# Mutating a minibinder against a Bifidobacterium ParA family protein

Target, a ParA family protein from Bifidobacterium: MLKSTILVAVADIKGGVGKTTTAMLIAGCLARRGEHVTVLDADNTGGATLWDEYVRIEDDRRRKEDEANGTPHKPYKLGFDVIQTNDVILGMPDRIRERYKGWVIIDTPPSDAGTVQTALQAADVSIIPCQPSISDLSHAGKTYAAARNGIILLTRVKARTKLARDAVKQLDDLEATRFETVIHEREAIKNLYGTNQIDNRDYASVTQELIDLVKQFGIE

Starting binder: MDLKDLPPEENLDKVFEIFKEFLAPYTDDEEKIRERAEFLVEGLPLLSEEEAKRKAEFFKRLYERFGQ

A model of the two together, with the target as the first chain:
């Protein structure tokens, strides 16, 4: 049996590495599996909160259209809650576990090392997205070192390239824990922001690995 | 007595010394070494000696692979 709350951070000290997309797509995959999920957005400039707001705006637009057409409203929603948070609340993980049950996914801000560090300390598991460049691998490694149970996720991978193979080898030589699944570079992923269409085959596989790793780490 | 039982400032000083020892073959930039130790220790919980050595070894591998 899993703990009443499983706290997962999505983190890197470098901005622009797909943290919000990773948080929202994993949350969506968990919710589709029937899990109870909350996304905590620690990014006060946008991120998951703005994505949720776009979904709510679209739901409202559809409700008005349904009313005008005399048809019952069919809700347009994510399937999980998105709640804004900050580094003070993240410093109190026991309060988070009291308030939120099931899976809690923390979306960290870009380029705020203090908030990222606080999230890494609070989380049971930390997912660290990185692209297959030397610079991104180095930054991901530094983030991984600060995580209690870090797992690196290669993103924007172009299949059958030397760059992709070299990145995997460098992570394995570093002896860093990583997802076996990589997230391939796909135009379709870029178009998901602000929609309730949070489904992707690679992220579905990553979500299964996460569930299995949580059991292996004894976090249940 | 384990490092995690020391006051935070003393814990950081000891973590810094461990990092300095492990990274000596790769860098003598003490300011950067201390900055990395601070990033790991600034939040709670404080590092034990065993944890500090594991982290230092990981940073050694980072330096070997990426030059930093």

All structures and binding outcomes described here were predicted by computer, and none came from an experiment.

## Leu62 to Ala

The candidate with Leu62 to Ala, in the binder's third helix, was predicted to bind more weakly than its parent, the starting design. Neither could be placed reliably on the target, so contacts could not explain the loss. Leu62 stayed.

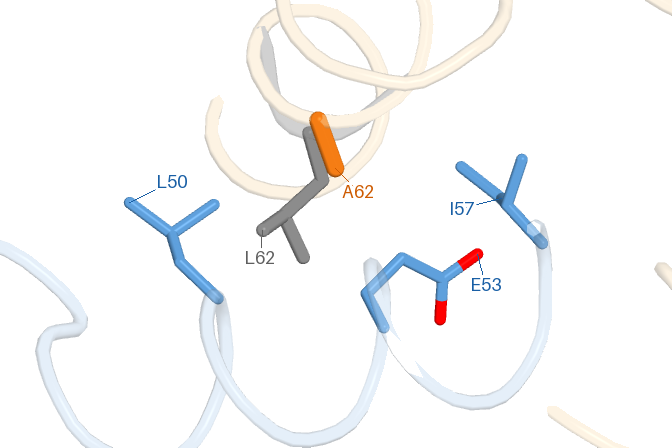
Leu62 to Ala near target Leu50, Glu53 and Ile57, with the old binder laid onto the new pose, the old side chain gray, the new one orange and target residues blue. The close-ups each come from a single predicted structure, whose polar contacts are dashed; the text follows the consensus of the predictions, so the two can differ.

## Phe66 to Leu

With Phe66 to Leu, also in helix 3, predicted recognition of the target was about equal to the parent's. The binding position remained uncertain with either hydrophobic side chain, and the parent was kept.

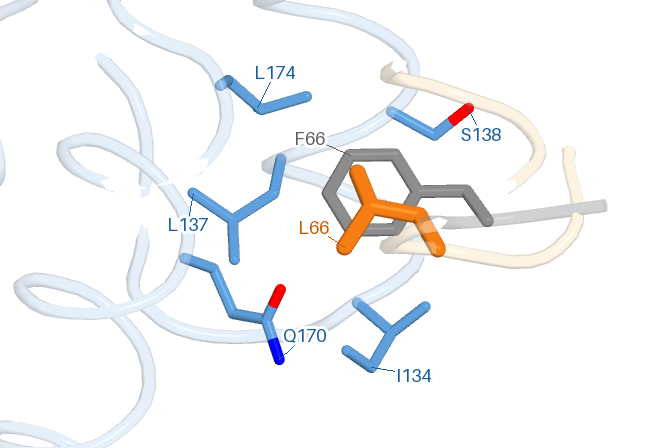
Phe66 to Leu, with target Ile134, Leu137, Ser138, Gln170 and Leu174.

## Leu40 to Tyr, Pro45 to Lys and Leu62 to Phe

Leu40 to Tyr in helix 2, Pro45 to Lys in a loop and Leu62 to Phe together brought predicted binding down. This candidate also lacked a dependable placement, leaving the cause unclear, and it was dropped.

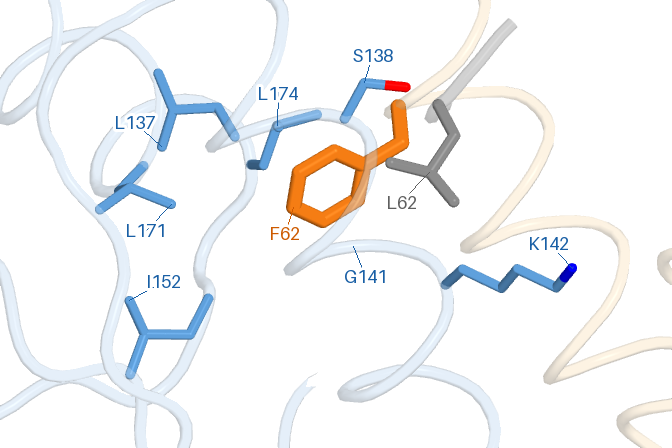
Leu62 to Phe, with target residues including Leu137, Gly141 and Leu174.

## Leu40 to Val

Carrying Leu40 to Val, the binder was predicted to bind far better than the parent. It now took up a well-defined position, with Val40 against target Ala145. Valine is shorter than leucine and may have let helix 2 sit closer to the target's helix. This candidate became the parent.

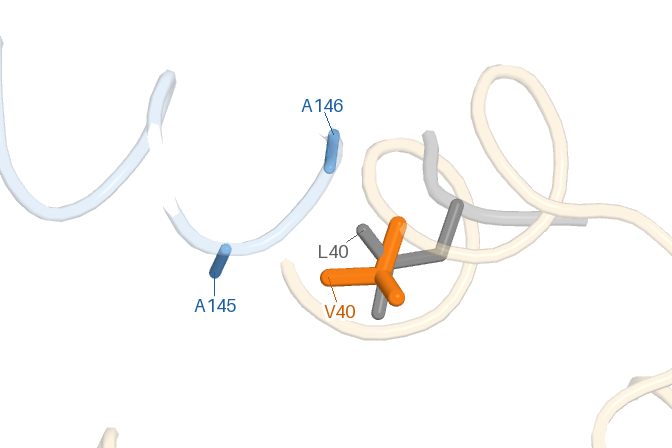
Leu40 to Val, with target Ala145 and Ala146.

## Phe66 to His

The Phe66 to His candidate was expected to bind far more weakly than the new parent. Phe66 had rested against target Ile134, Leu137, Ser138, Gln170 and Leu174, whereas with histidine the binder's placement became uncertain. A more polar ring probably suited this largely hydrophobic patch poorly, and Phe66 stayed.

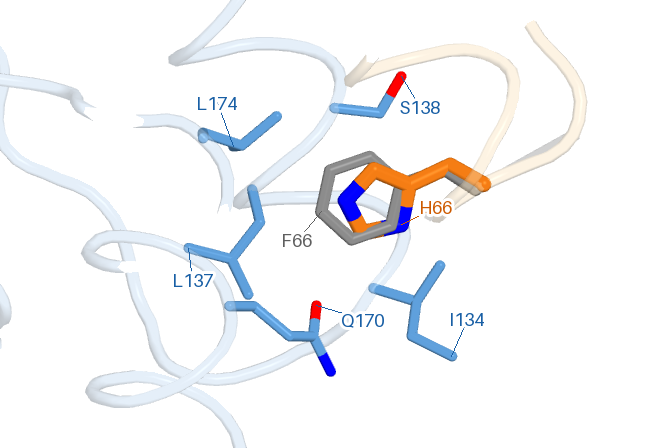
Phe66 to His, with target Ile134, Leu137, Ser138, Gln170 and Leu174.

## Gly43 to Ser, Phe59 to Tyr and Leu62 to Lys

With Gly43 to Ser, Phe59 to Tyr and Leu62 to Lys, modelled recognition was far poorer. In the parent, Gly43 grazed target Gln117, Gln121 and Ala146, Phe59 touched target Ala145, and Leu62 met target Gly141 and Leu174. The candidate had no reliable placement and was dropped. Each mutation added a polar or charged group that may have been costly to bury, but their effects could not be separated.

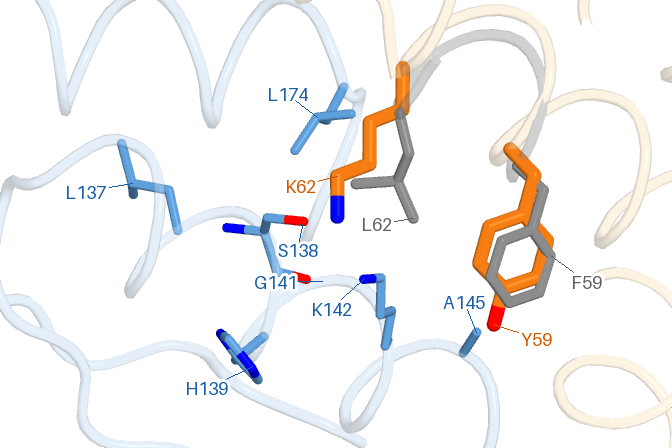
Leu62 to Lys and Phe59 to Tyr, laid onto the parent's pose near target Gly141, Ala145 and Leu174.

## Glu42 to Lys, Phe58 to Gln and Leu62 to Met

Glu42 to Lys, Phe58 to Gln and Leu62 to Met sent predicted binding sharply down. Binder Glu42 had hydrogen-bonded to target Gln117, while Phe58 had covered target Gly141, Tyr144, Ala145 and Leu174, partly sharing Leu62's patch. No clear binding position survived. Losing the aromatic ring was a plausible cause, though it was not tested alone. The parent stood.

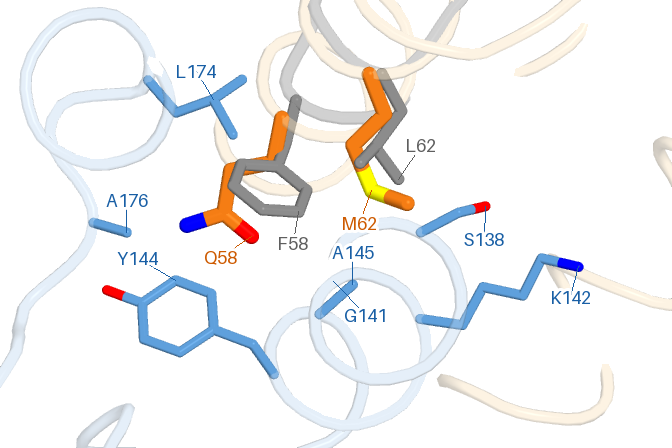
Phe58 to Gln and Leu62 to Met, with target residues including Gly141, Tyr144, Ala145 and Leu174.

## Phe39 to Glu, Glu42 to Ser and Phe66 to His

Carrying Phe39 to Glu, Glu42 to Ser and Phe66 to His, the binder was predicted to bind far worse. Phe39, in helix 2, had lain against target Ile13, Gln117, Thr143 and Ala146, with a backbone hydrogen bond to Gln117. The candidate could not be placed with confidence and was discarded. His66 had been very damaging alone, so the cost of the other mutations remained unknown.

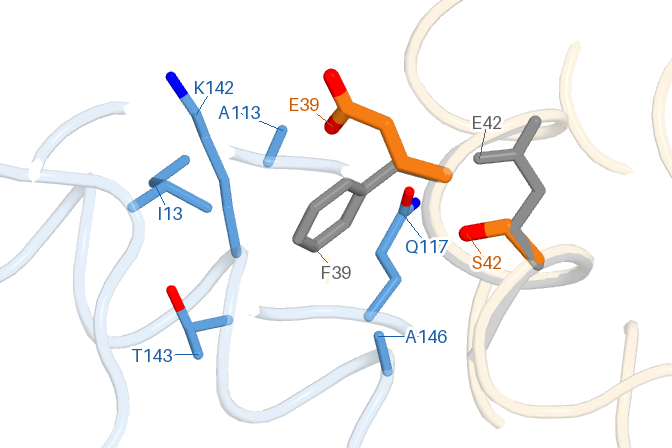
Phe39 to Glu and Glu42 to Ser, laid onto the parent's pose near target Ile13, Gln117, Thr143 and Ala146.

## Phe66 to Trp

The Phe66 to Trp candidate was expected to show far weaker binding than the parent. Tryptophan reached the same target residues as phenylalanine, but binder Leu44 lost target Ala146 and Ala147, and binder Leu62 lost target Gly141. The larger ring may have levered other parts of the binder away. It was not kept.

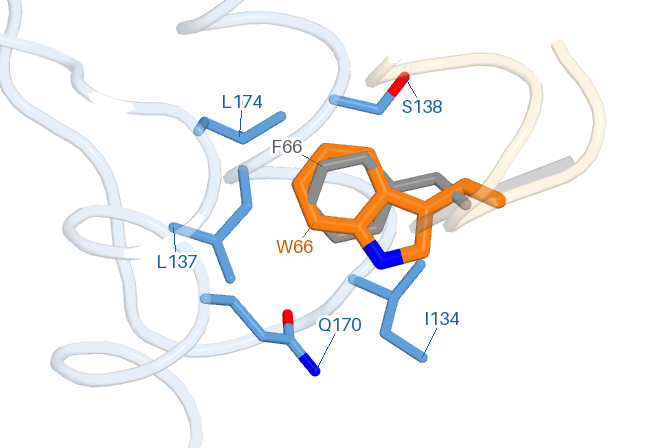
Phe66 to Trp, with target Ile134, Leu137, Ser138, Gln170 and Leu174.

## Phe66 to Asp

With Phe66 to Asp, computed recognition was far poorer than the parent's. The binder no longer had a well-defined position, probably because a short, charged side chain could not replace a ring against target Ile134, Leu137 and Leu174. The parent was retained.

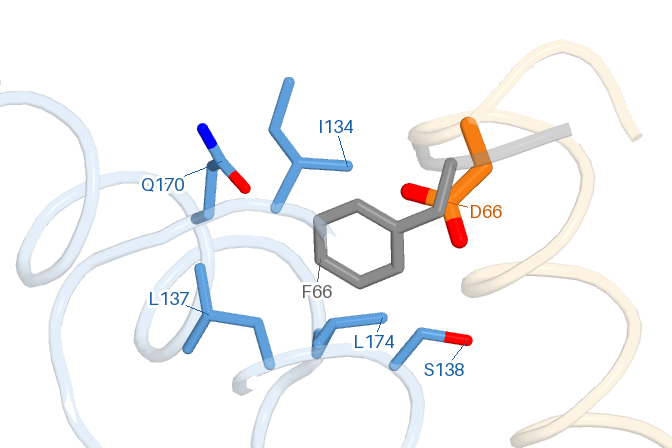
Phe66 to Asp, with target Ile134, Leu137, Ser138, Gln170 and Leu174.

## Arg61 to Lys

Arg61 to Lys, in helix 3, left predicted binding about level. Arginine had touched target Leu174 and Glu175 and hydrogen-bonded to the Leu174 backbone. Lysine still touched Leu174 and formed a salt bridge with Glu175, while binder Phe59 gained contact with target Lys142. One polar interaction apparently made up for the other. Arg61 stayed.

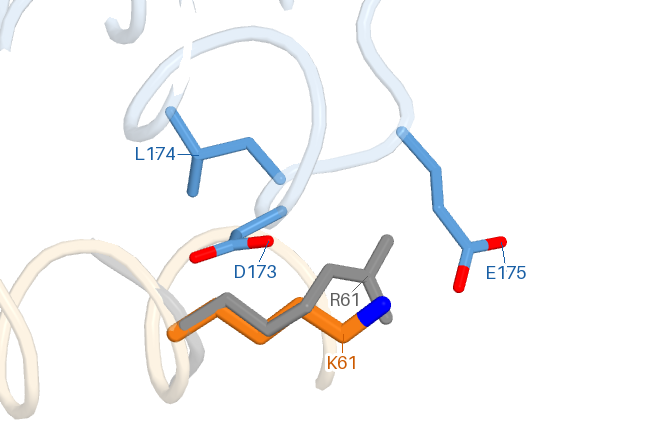
Arg61 to Lys, with target Asp173, Leu174 and Glu175.

## Phe39 to Leu, Phe58 to Leu and Leu62 to Asn

Carrying Phe39 to Leu, Phe58 to Leu and Leu62 to Asn, the binder was predicted to bind far worse. Its placement became unreliable. Together, the smaller or more polar side chains presumably gave less hydrophobic cover to target Ile13, Ala145 and Leu174, though no single mutation could be blamed. None was carried forward.

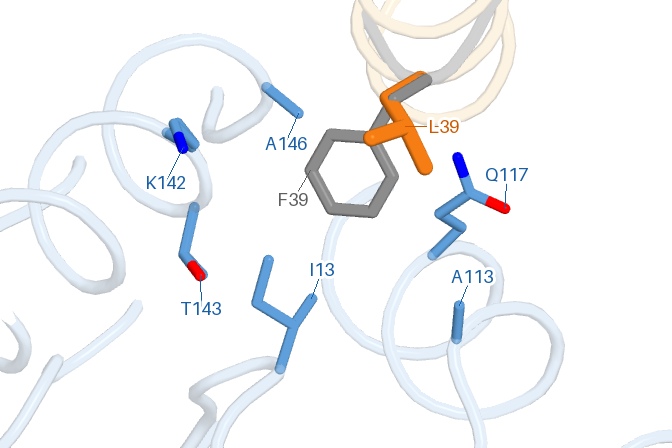
Phe39 to Leu, laid onto the parent's pose near target Ile13, Gln117, Thr143 and Ala146.

## Arg61 to Met

The Arg61 to Met candidate was expected to bind far more weakly. Methionine still touched target Leu174 but lost the backbone hydrogen bond and the Glu175 contact. Farther away, binder Phe39 lost its hydrogen bond to target Gln117 and its contact with Thr143. Since lysine had been tolerated, position 61 seemed to need a positive charge or hydrogen-bond donor. The parent stood.

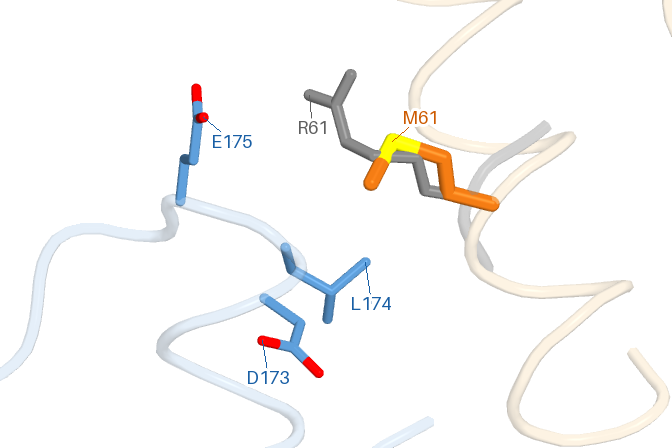
Arg61 to Met, with target Asp173, Leu174 and Glu175.

## Leu62 to Met

With Leu62 to Met alone, predicted recognition improved over the parent's. Methionine kept the contacts with target Gly141 and Leu174 and also reached Ser138, while binder Glu42 gained a backbone hydrogen bond to target Gln121. The longer, flexible side chain probably followed the target helix more closely. This candidate became the parent.

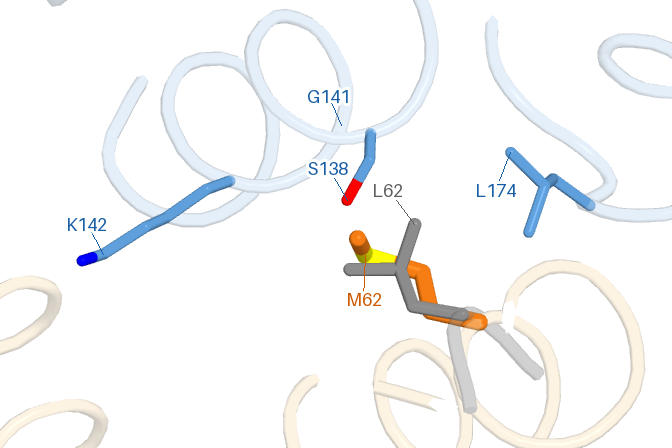
Leu62 to Met, with target Ser138, Gly141, Lys142 and Leu174.

## Glu42 to Lys, Pro45 to Gly and Phe66 to Leu

Glu42 to Lys, Pro45 to Gly and Phe66 to Leu moved predicted binding up. Lys42 still lay against target Gln117 but lacked the backbone hydrogen bond to Gln121, and Gly45 only brushed Gln121, where proline had rested. Leu66 retained just target Leu137 and Gln170.

Elsewhere, binder Glu35 gained a salt bridge with target Lys142, and the backbones of binder Gly43 and target Gln121 formed a hydrogen bond. A more flexible loop may have let helix 2 settle differently, but the gain belonged to the mutations as a set. All were kept.

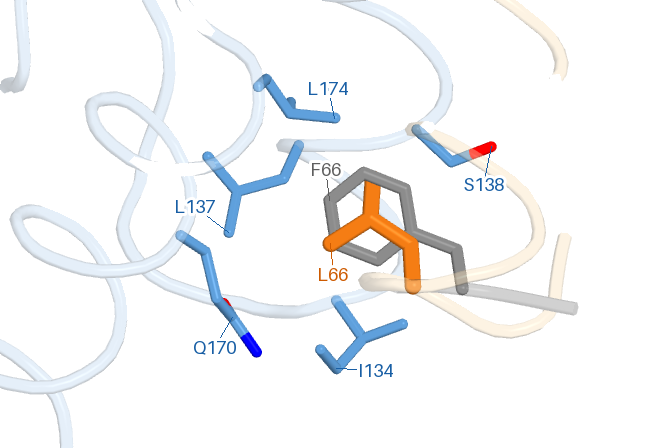
Phe66 to Leu, with target Ile134, Leu137, Ser138, Gln170 and Leu174.

## The design with Val40, Lys42, Gly45, Met62 and Leu66

That last candidate ranked best overall. Its interface was modelled with confidence, and it was predicted to bind far better than the starting design.

Final binder: MDLKDLPPEENLDKVFEIFKEFLAPYTDDEEKIRERAEFVVKGLGLLSEEEAKRKAEFFKRMYERLGQ

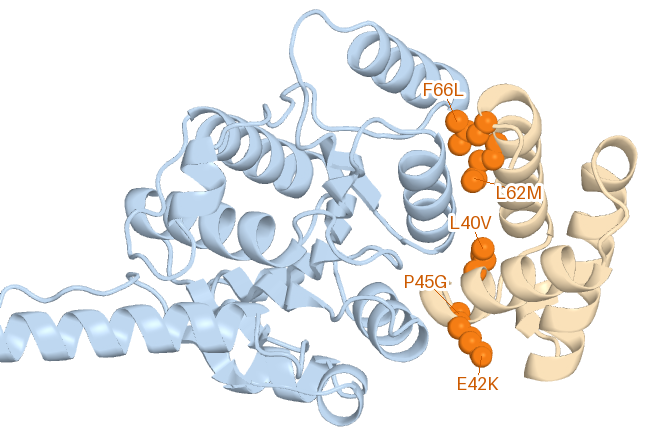
The final complex, with the target pale blue, the binder pale orange and the side chains that differ from the start as orange spheres.

## What the predictions favored

The predictions favored a close-fitting hydrophobic face across binder helices 2 and 3. Phe39 lay against target Ile13, Gln117, Lys142 and Ala146, and Leu44 against target Ala146 to Arg148. Binder Val40, Phe58 and Phe59 gathered around target Ala145. Compact valine was preferred to leucine at position 40, and flexible methionine to leucine at 62. Position 66 suited a moderately sized hydrophobic residue, phenylalanine or leucine.

Around that face, the favored design made polar links from binder Glu35 to target Lys142, and from binder Gly43, Lys55 and Arg61 to the target backbone. Position 61 accepted either arginine or lysine.

The predictions argued against histidine, aspartate or bulky tryptophan at 66, and against methionine at 61. Every candidate that replaced Phe39, Phe58 or Phe59 also fared far worse, so those rings seemed worth keeping, although none was mutated alone.